# Shaping a minibinder for an N-acetyltransferase

A tryptophan sits on a loop of this Micromonosporaceae N-acetyltransferase, just ahead of a helix carrying glutamates and an arginine. An 80-residue minibinder meets this region with helices and a C-terminal tail. Every structure and outcome here is computed, with nothing measured in an assay.

Target: MGHEDPVEVVDAAGFLAAGDELARLYAAVFGGPPWNEPPERAEAFRATLPGEAARPGFRAAFSRDGGGALAGFAYGFTTAEPFPSGRSYDEVRVALGAGTGELSGTFEVMELAVHPAARGGGHGRRLLAAVVGDRPAWLLTAEHAEGTVAFYDRLGWRRLGSANGILVYTAP

Starting binder, the first running best: GLTPEEFKEVAKQIFLKAIADPDVTDEDIENAKNEALEILEENFPEGSEDYEELKELTERMYELFLDILKTRGLGARMKL

A model of the two together, with the target as the first chain:
């Protein structure tokens, strides 16, 4: 059992208690290249967390470095039935048509982020495994995010379809 | 009256309140913009330099928050 092993699965209360820490990590991950997002996105992320954590089937995982600082996180929840509308769900519907029926009621990974200073340490793989477990799961990412796409391909996730720059993956 | 900096903060909080609602829609983001514009018109003379700058800022916030809403489910964007 190696000292680099643990990611911590957390419940909604533990996730929300870390809200400021999560927002800071979000800004560090997405505020720089290639994303270059303005600070308002991290503020919006922070504002949405209570609603996300209240979703049926919510599950989150943290990884921390040797000093205790948050190195990465992932979370998700159960996809509504019937398949939801709005946001990126409309793009998934364009990509898959009736195939969205296979995603309803399964686990969707909403966010997966690893601090730039923690790259190469396997945090992403362990976070994804911890948050998904053995459940049917899916996620979407930007088709142009070549490093991220390669990451999911290497883990054996399967491409279900794509549309308008959005790529849909299912767990192996 | 509000200063320009106070207006910027008020406008941001209006958009953040809207996006925090788990049932938020595009229409809700547009309503947030219109609420901010009403406050702008009440506090800054139409046609003034401050009015024009803050109106443009409000429109840019609107576009940003629409994009945030539209891309929320695109969260599995790991930087490797």
């Amino acid at each position: 059992m190696g000292h680099e092993d643990p990611v911590e699965v957390v419940d909604a209360a533990g996730f929300l208690a870390a809200g400021d820490e999560l927002a800071r990590l979000y800004a560090a991950v997405f505020g720089g290249p290639p994303w270059n997002e303005p600070p308002e996105r991290a503020e919006a992320f922070r504002a949405t967390l209570p609603g996300e954590a209240a979703r049926p089937g919510f599950r989150a995982a943290f990884s921390r470095d040797g000093g205790g600082a948050l190195a990465g996180f992932a979370y998700g929840f159960t996809t509504a039935e019937p398949f939801p509308s709005g946001r990126s769900y409309d793009e998934v519907r364009v990509a898959l048509g009736a195939g969205t029926g296979e995603l309803s009621g399964t686990f969707e990974v909403m966010e997966l982020a690893v601090h730039p200073a923690a790259r190469g340490g396997g945090h992403g793989r362990r976070l994804l495994a911890a948050v998904v477990g053995d459940r049917p799961a899916w996620l979407l990412t930007a088709e142009h995010a070549e490093g991220t796409v390669a990451f999911y391909d290497r883990l054996g996730w399967r491409r279900l379809g794509s549309a308008n720059g959005i790529l849909v993956y299912t767990a192996p | 009256g509000l200063t320009p900096e106070e207006f910027k903060e008020v406008a941001k909080q209006i958009f953040l309140k809207a996006i925090a609602d788990p049932d938020v829609t595009d229409e809700d983001i547009e309503n947030a913009k219109n609420e901010a514009l009403e406050i702008l018109e009440e506090n800054f003379p139409e046609g003034s330099e401050d009015y024009e700058e803050l109106k443009e800022l409000t429109e840019r916030m609107y576009e940003l928050f629409l994009d945030i809403l539209k891309t929320r489910g695109l969260g599995a964007r790991m930087k490797l």

All edits are to the binder.

## The tail and its base

Problem: Claim: the Arg72Gln, Lys79Pro variant is a better predicted binder than the running best. Agree or disagree?

Solution: Agree, and both edits carry forward. Arg72 lies near the target's like-charged Arg87, whereas Gln72 hydrogen-bonds to it, plausibly relieving repulsion. Position 79 trades target Val29, Pro33 and Pro34 for Trp35.

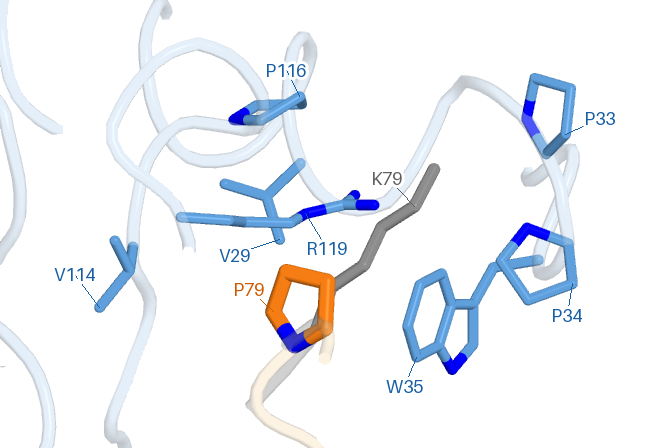
Lys79Pro near Val29, Pro34 and Trp35, with the old side chain gray, the new orange and target residues blue. Here and below, any dashes link polar atoms that lie close in one sampled model; a bond that most other predictions lack is treated as absent in the text.

Problem: Assess whether the Leu16Met, Leu69Val, Pro79Glu variant is likely to gain or lose predicted affinity.

Solution: Likely to lose a great deal. Glu79 leaves target Trp35 for Pro34 and Arg119, and Gln72 loses its hydrogen bond to target Arg87. The helical edits barely alter their own contacts, so losing proline's rigid ring may matter more.

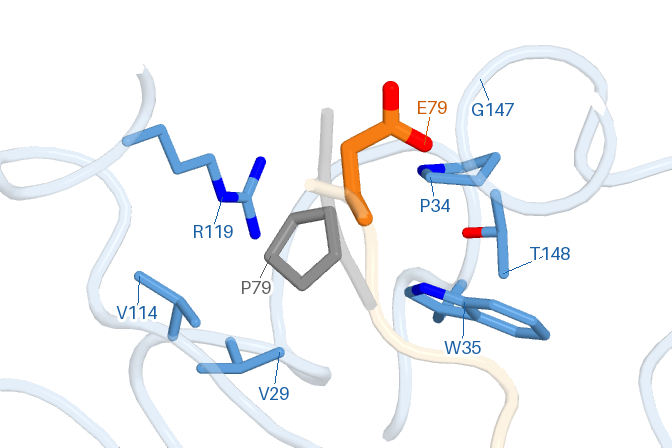
Pro79Glu near target Pro34, Trp35 and Arg119.

Problem: Is Arg77Met with Leu80Met likely to harm predicted binding?

Solution: Yes, likely harmful. Met77 still lies against target Phe30 and Trp35, but gives up arginine's salt bridge to Glu37 and hydrogen bond to Tyr26. Met80 only grazes target Phe151, where leucine packs.

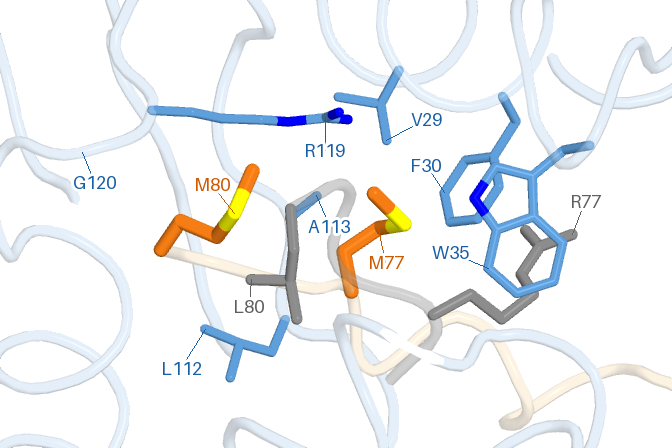
Arg77Met and Leu80Met near target Phe30, Trp35 and Arg119.

Problem: Are Lys70Met, Leu74Met and Arg77Phe together likely to strengthen modelled binding?

Solution: No, they probably weaken it. Phe77 loses the target's Glu37, Phe30 and Trp35, gaining only glancing contacts, so a ring seems a poor substitute for arginine. Position 70 stays peripheral, and Met74 keeps target Leu140 and Ile166.

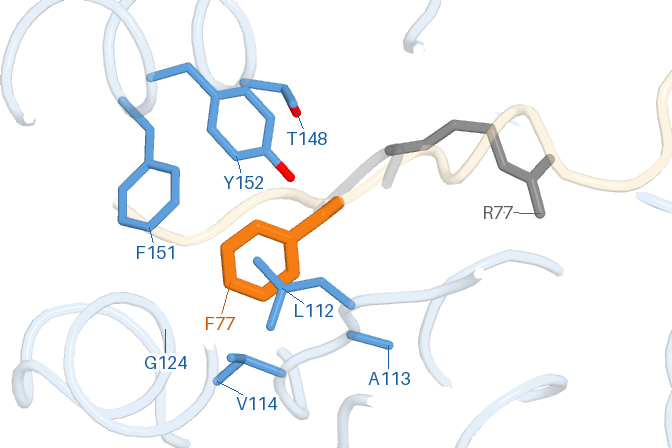
Arg77Phe near target Leu112, Thr148 and Tyr152.

Problem: Would Phe65Met, Gln72Asp and Arg77Ser help or hurt the predicted interaction?

Solution: Hurt, severely. No reliable placement emerges, so new contacts are unknown. Serine lacks the reach and charge for arginine's bridge to target Glu37, though the other edits may share the blame.

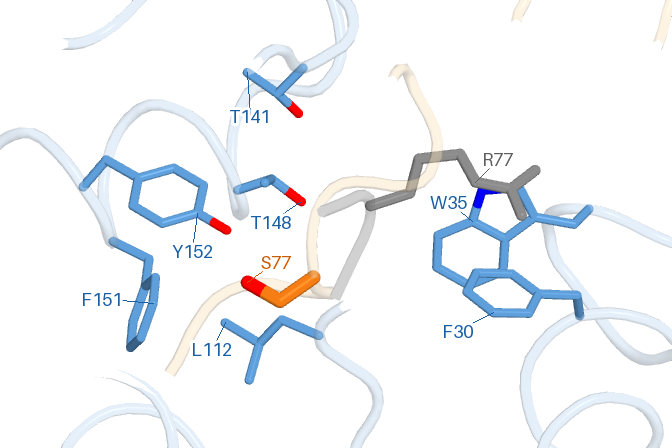
Arg77Ser overlaid on the earlier pose, near target Phe30, Trp35 and Leu112.

## The helical face and the terminus

Problem: Claim: the Asp67Glu, Ile68Leu, Thr71Ile, Leu80Ser variant is predicted to outbind the running best. Agree or disagree?

Solution: Disagree; it fares far worse, and its position is uncertain. The original residues 67, 68 and 71 all meet target Arg41, and isoleucine cannot supply Thr71's hydrogen bond. Ser80 also offers little nonpolar surface to target Phe151.

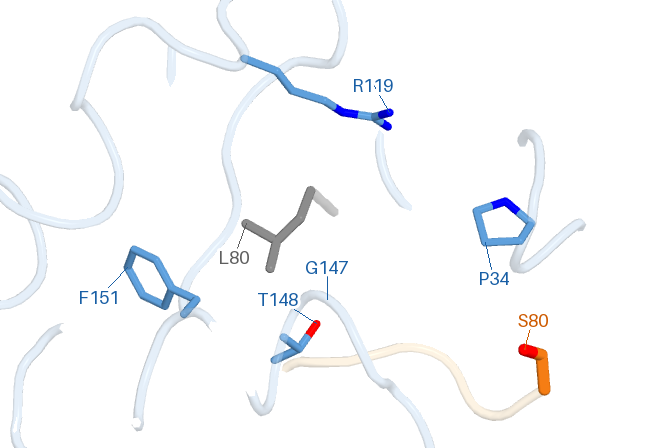
Leu80Ser overlaid on the earlier pose, near target Gly147, Thr148 and Phe151.

Problem: Assess whether the Lys12Phe, Leu64Tyr variant should gain or lose computed affinity.

Solution: Likely to lose heavily, with no dependable pose. Phenylalanine cannot form Lys12's salt bridge to target Glu43, and tyrosine may be too bulky where Leu64 meets target Pro38 and Glu40.

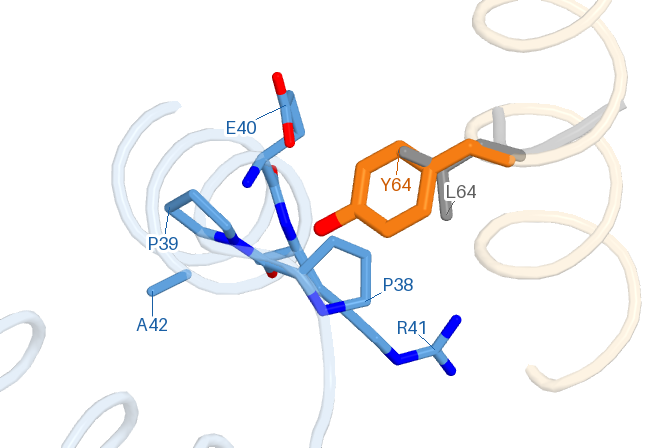
Leu64Tyr overlaid on the earlier pose, near target Pro38, Glu40 and Arg41.

Problem: Is combining Ile39Thr, Ser48Thr, Asp67Asn and Leu80Trp likely to harm predicted binding?

Solution: No, likely beneficial, and this becomes the running best. Trp80 extends leucine's contact with target Phe151 to Gly147 and Thr148, plausibly through its broad ring. Asn67 holds target Arg41 by a hydrogen bond instead of a salt bridge, while Arg77 loses its bond to target Tyr26. Neither new threonine steadily touches the target.

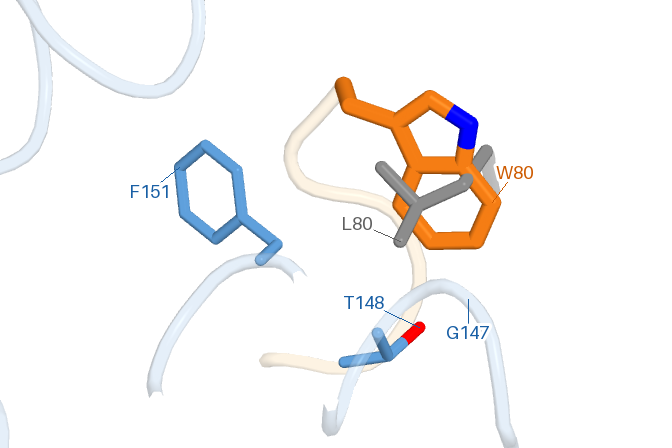
Leu80Trp near target Gly147, Thr148 and Phe151, with the old binder overlaid on the new pose.

Problem: Is the Leu64Glu, Lys70Gln, Arg77Asp variant likely to strengthen modelled binding?

Solution: No, it probably weakens it greatly, and the placement is unreliable. In the earlier pose, Leu64 meets target Glu40 and Arg77 pairs with target Glu37, so acids at both positions could be repelled.

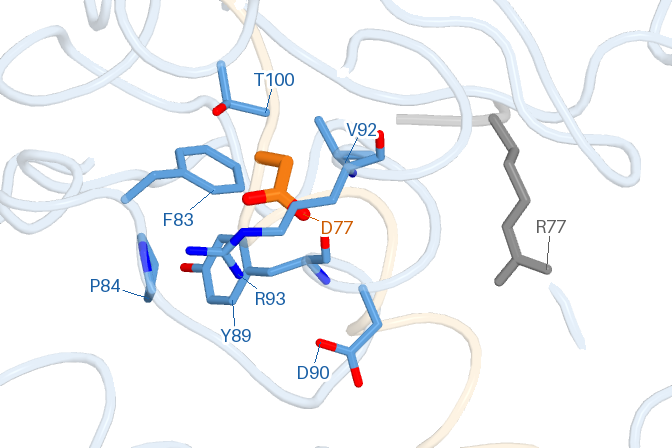
Arg77Asp overlaid on the earlier pose, with target Phe83, Tyr89 and Asp90.

## The tail and the flanking helices

Problem: Would Leu16Val, Lys70Met, Ala76Met and Pro79Ile help or hurt the predicted interaction?

Solution: Hurt, badly. In the running best, Pro79 now nestles against target Leu112, Thr148, Phe151 and Tyr152; Ile79 merely brushes Thr148. Met76 loses backbone hydrogen bonds to target Thr141 and Tyr152. Val16 moves from target Glu43 and Ala44 to Ala47, suggesting that the first helix slips, although Met70 gains contact with target Arg87.

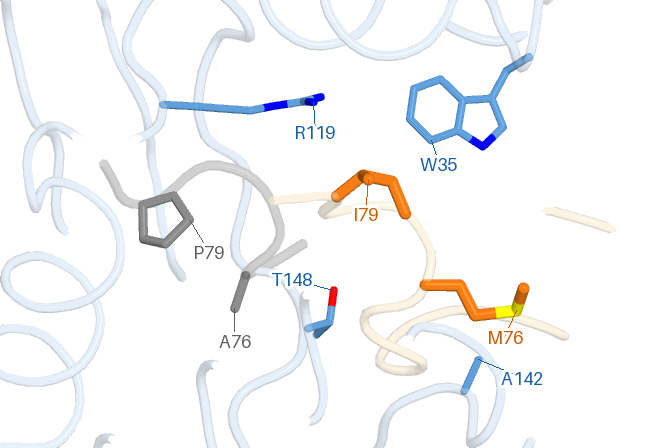
Pro79Ile and Ala76Met near target Ala142 and Thr148, with the old binder overlaid on the new pose.

Problem: Claim: the Lys33Met, Met61Phe, Ile68Phe variant is a better predicted binder than the running best. Agree or disagree?

Solution: Agree, and all three edits are kept. Phe68 retains target Arg41 and Ala44 and adds Phe45 and Thr48, apparently covering surface beyond isoleucine's reach. Phe61 gains target Glu40, while Met33 makes no lasting contact. Neither ring is tested alone.

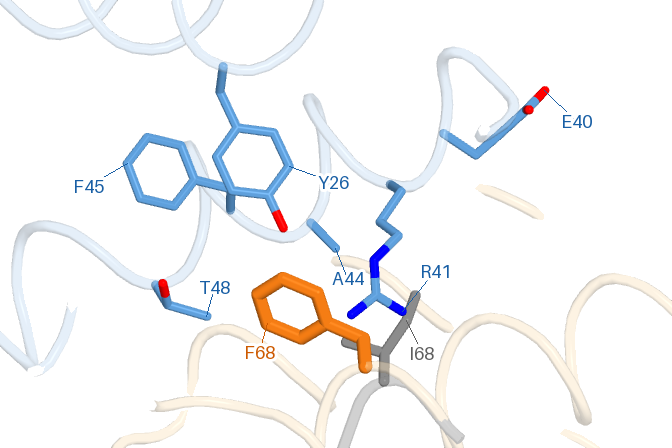
Ile68Phe near target Arg41, Ala44, Phe45 and Thr48.

Problem: Assess whether the Lys12Tyr, Leu16Met, Ala20Gln, Met78Phe variant is likely to gain or lose predicted affinity.

Solution: Likely to lose substantially. Tyr12 reduces the salt bridge with target Glu43 to a hydrogen bond, while Met16 and Gln20 keep their partners. Phe78 exchanges target Val29 for Pro34 and Arg119, and its neighbors Pro79 and Trp80 lose target Tyr152 and Arg119 respectively, perhaps displaced by the ring.

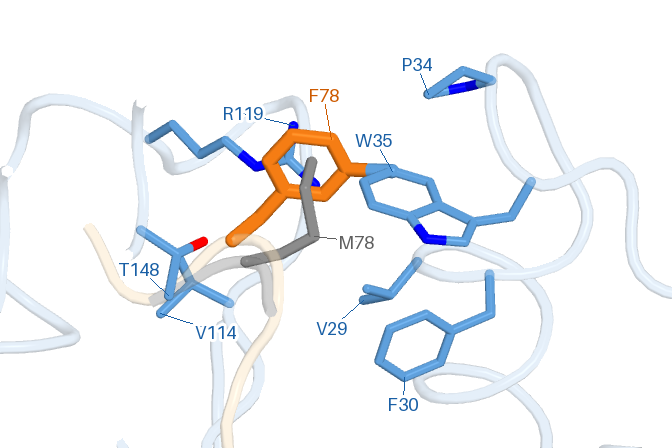
Met78Phe near target Val29, Pro34, Trp35 and Arg119.

Problem: Is Leu16Arg with Ala76Val likely to harm computed binding?

Solution: Yes, likely very harmful, leaving no trustworthy pose. Arg16 might be expected to pair with target Glu43, which leucine touches, but no benefit shows. Branched valine may crowd the spot where Ala76's backbone bonds to target Thr141; the cause remains unresolved.

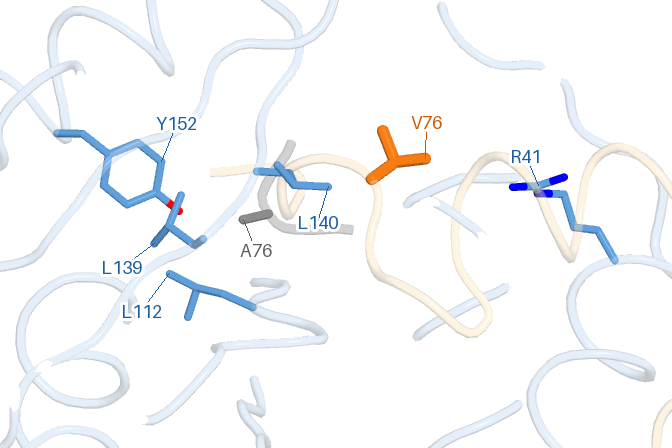
Ala76Val overlaid on the earlier pose, near target Leu139, Leu140 and Tyr152.

Problem: Is Ala76Gly with Met78Ile likely to strengthen predicted binding?

Solution: No, probably neutral, so the running best stays. Gly76 keeps the backbone bond to target Thr141 and adds one to Tyr152. Ile78 preserves packing on target Val29 and Trp35 but loses the backbone bond to Val114. These changes may offset each other.

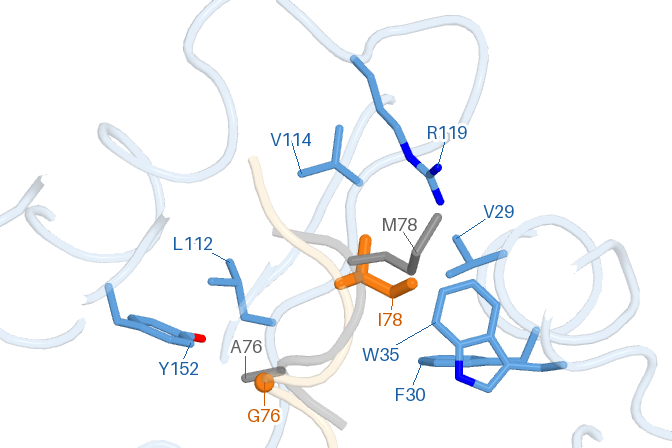
Met78Ile and Ala76Gly near target Val29, Trp35 and Tyr152.

Problem: Would Glu59Tyr, Phe68Ile, Gln72Arg and Pro79Phe help or hurt the modelled interaction?

Solution: Hurt. Ile68 surrenders target Phe45 and Thr48, and Phe79 leaves target Thr148, Phe151 and Tyr152. Arg72 gains a salt bridge to target Glu52 but approaches like-charged Arg55 and loses the bond to Arg87. Tyr59 makes no steady contact.

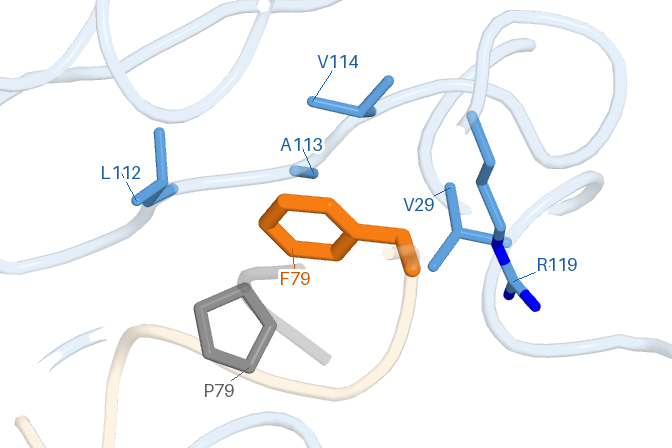
Pro79Phe near target Leu112, Ala113 and Arg119, with the old binder overlaid on the new pose.

## The whole interface

The overall best combines Lys33Met, Ile39Thr, Ser48Thr, Met61Phe, Asp67Asn, Ile68Phe, Arg72Gln, Lys79Pro and Leu80Trp. It is predicted to bind far better than the starting design, with a confidently modelled interface.

Final binder: GLTPEEFKEVAKQIFLKAIADPDVTDEDIENAMNEALETLEENFPEGTEDYEELKELTERFYELFLNFLKTQGLGARMPW

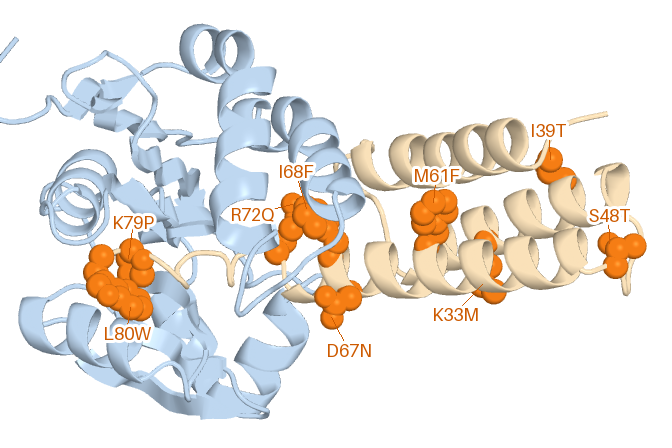
The final complex, with the target pale blue, the binder pale orange and changed side chains as orange spheres.

Because edits come in groups, each preference is an inference. In the tail, the predictions favor Arg77 pairing with target Glu37 beside Phe30 and Trp35, with compact Pro79 and broad Trp80 around target Thr148 and Phe151. Position 76 suits alanine or glycine, and 78 methionine or isoleucine.

On the helices, they favor Lys12 opposite target Glu43, leucines at 16 and 64, and phenylalanines at 61 and 68 along the target's Glu40 to Thr48 stretch. Hydrogen-bonding side chains suit 67 and 71, facing target Arg41, and 72, facing target Arg87.

The predictions argue against replacing Arg77 or Pro79, removing the charge at 12, enlarging 76, or putting an acid or tyrosine at 64.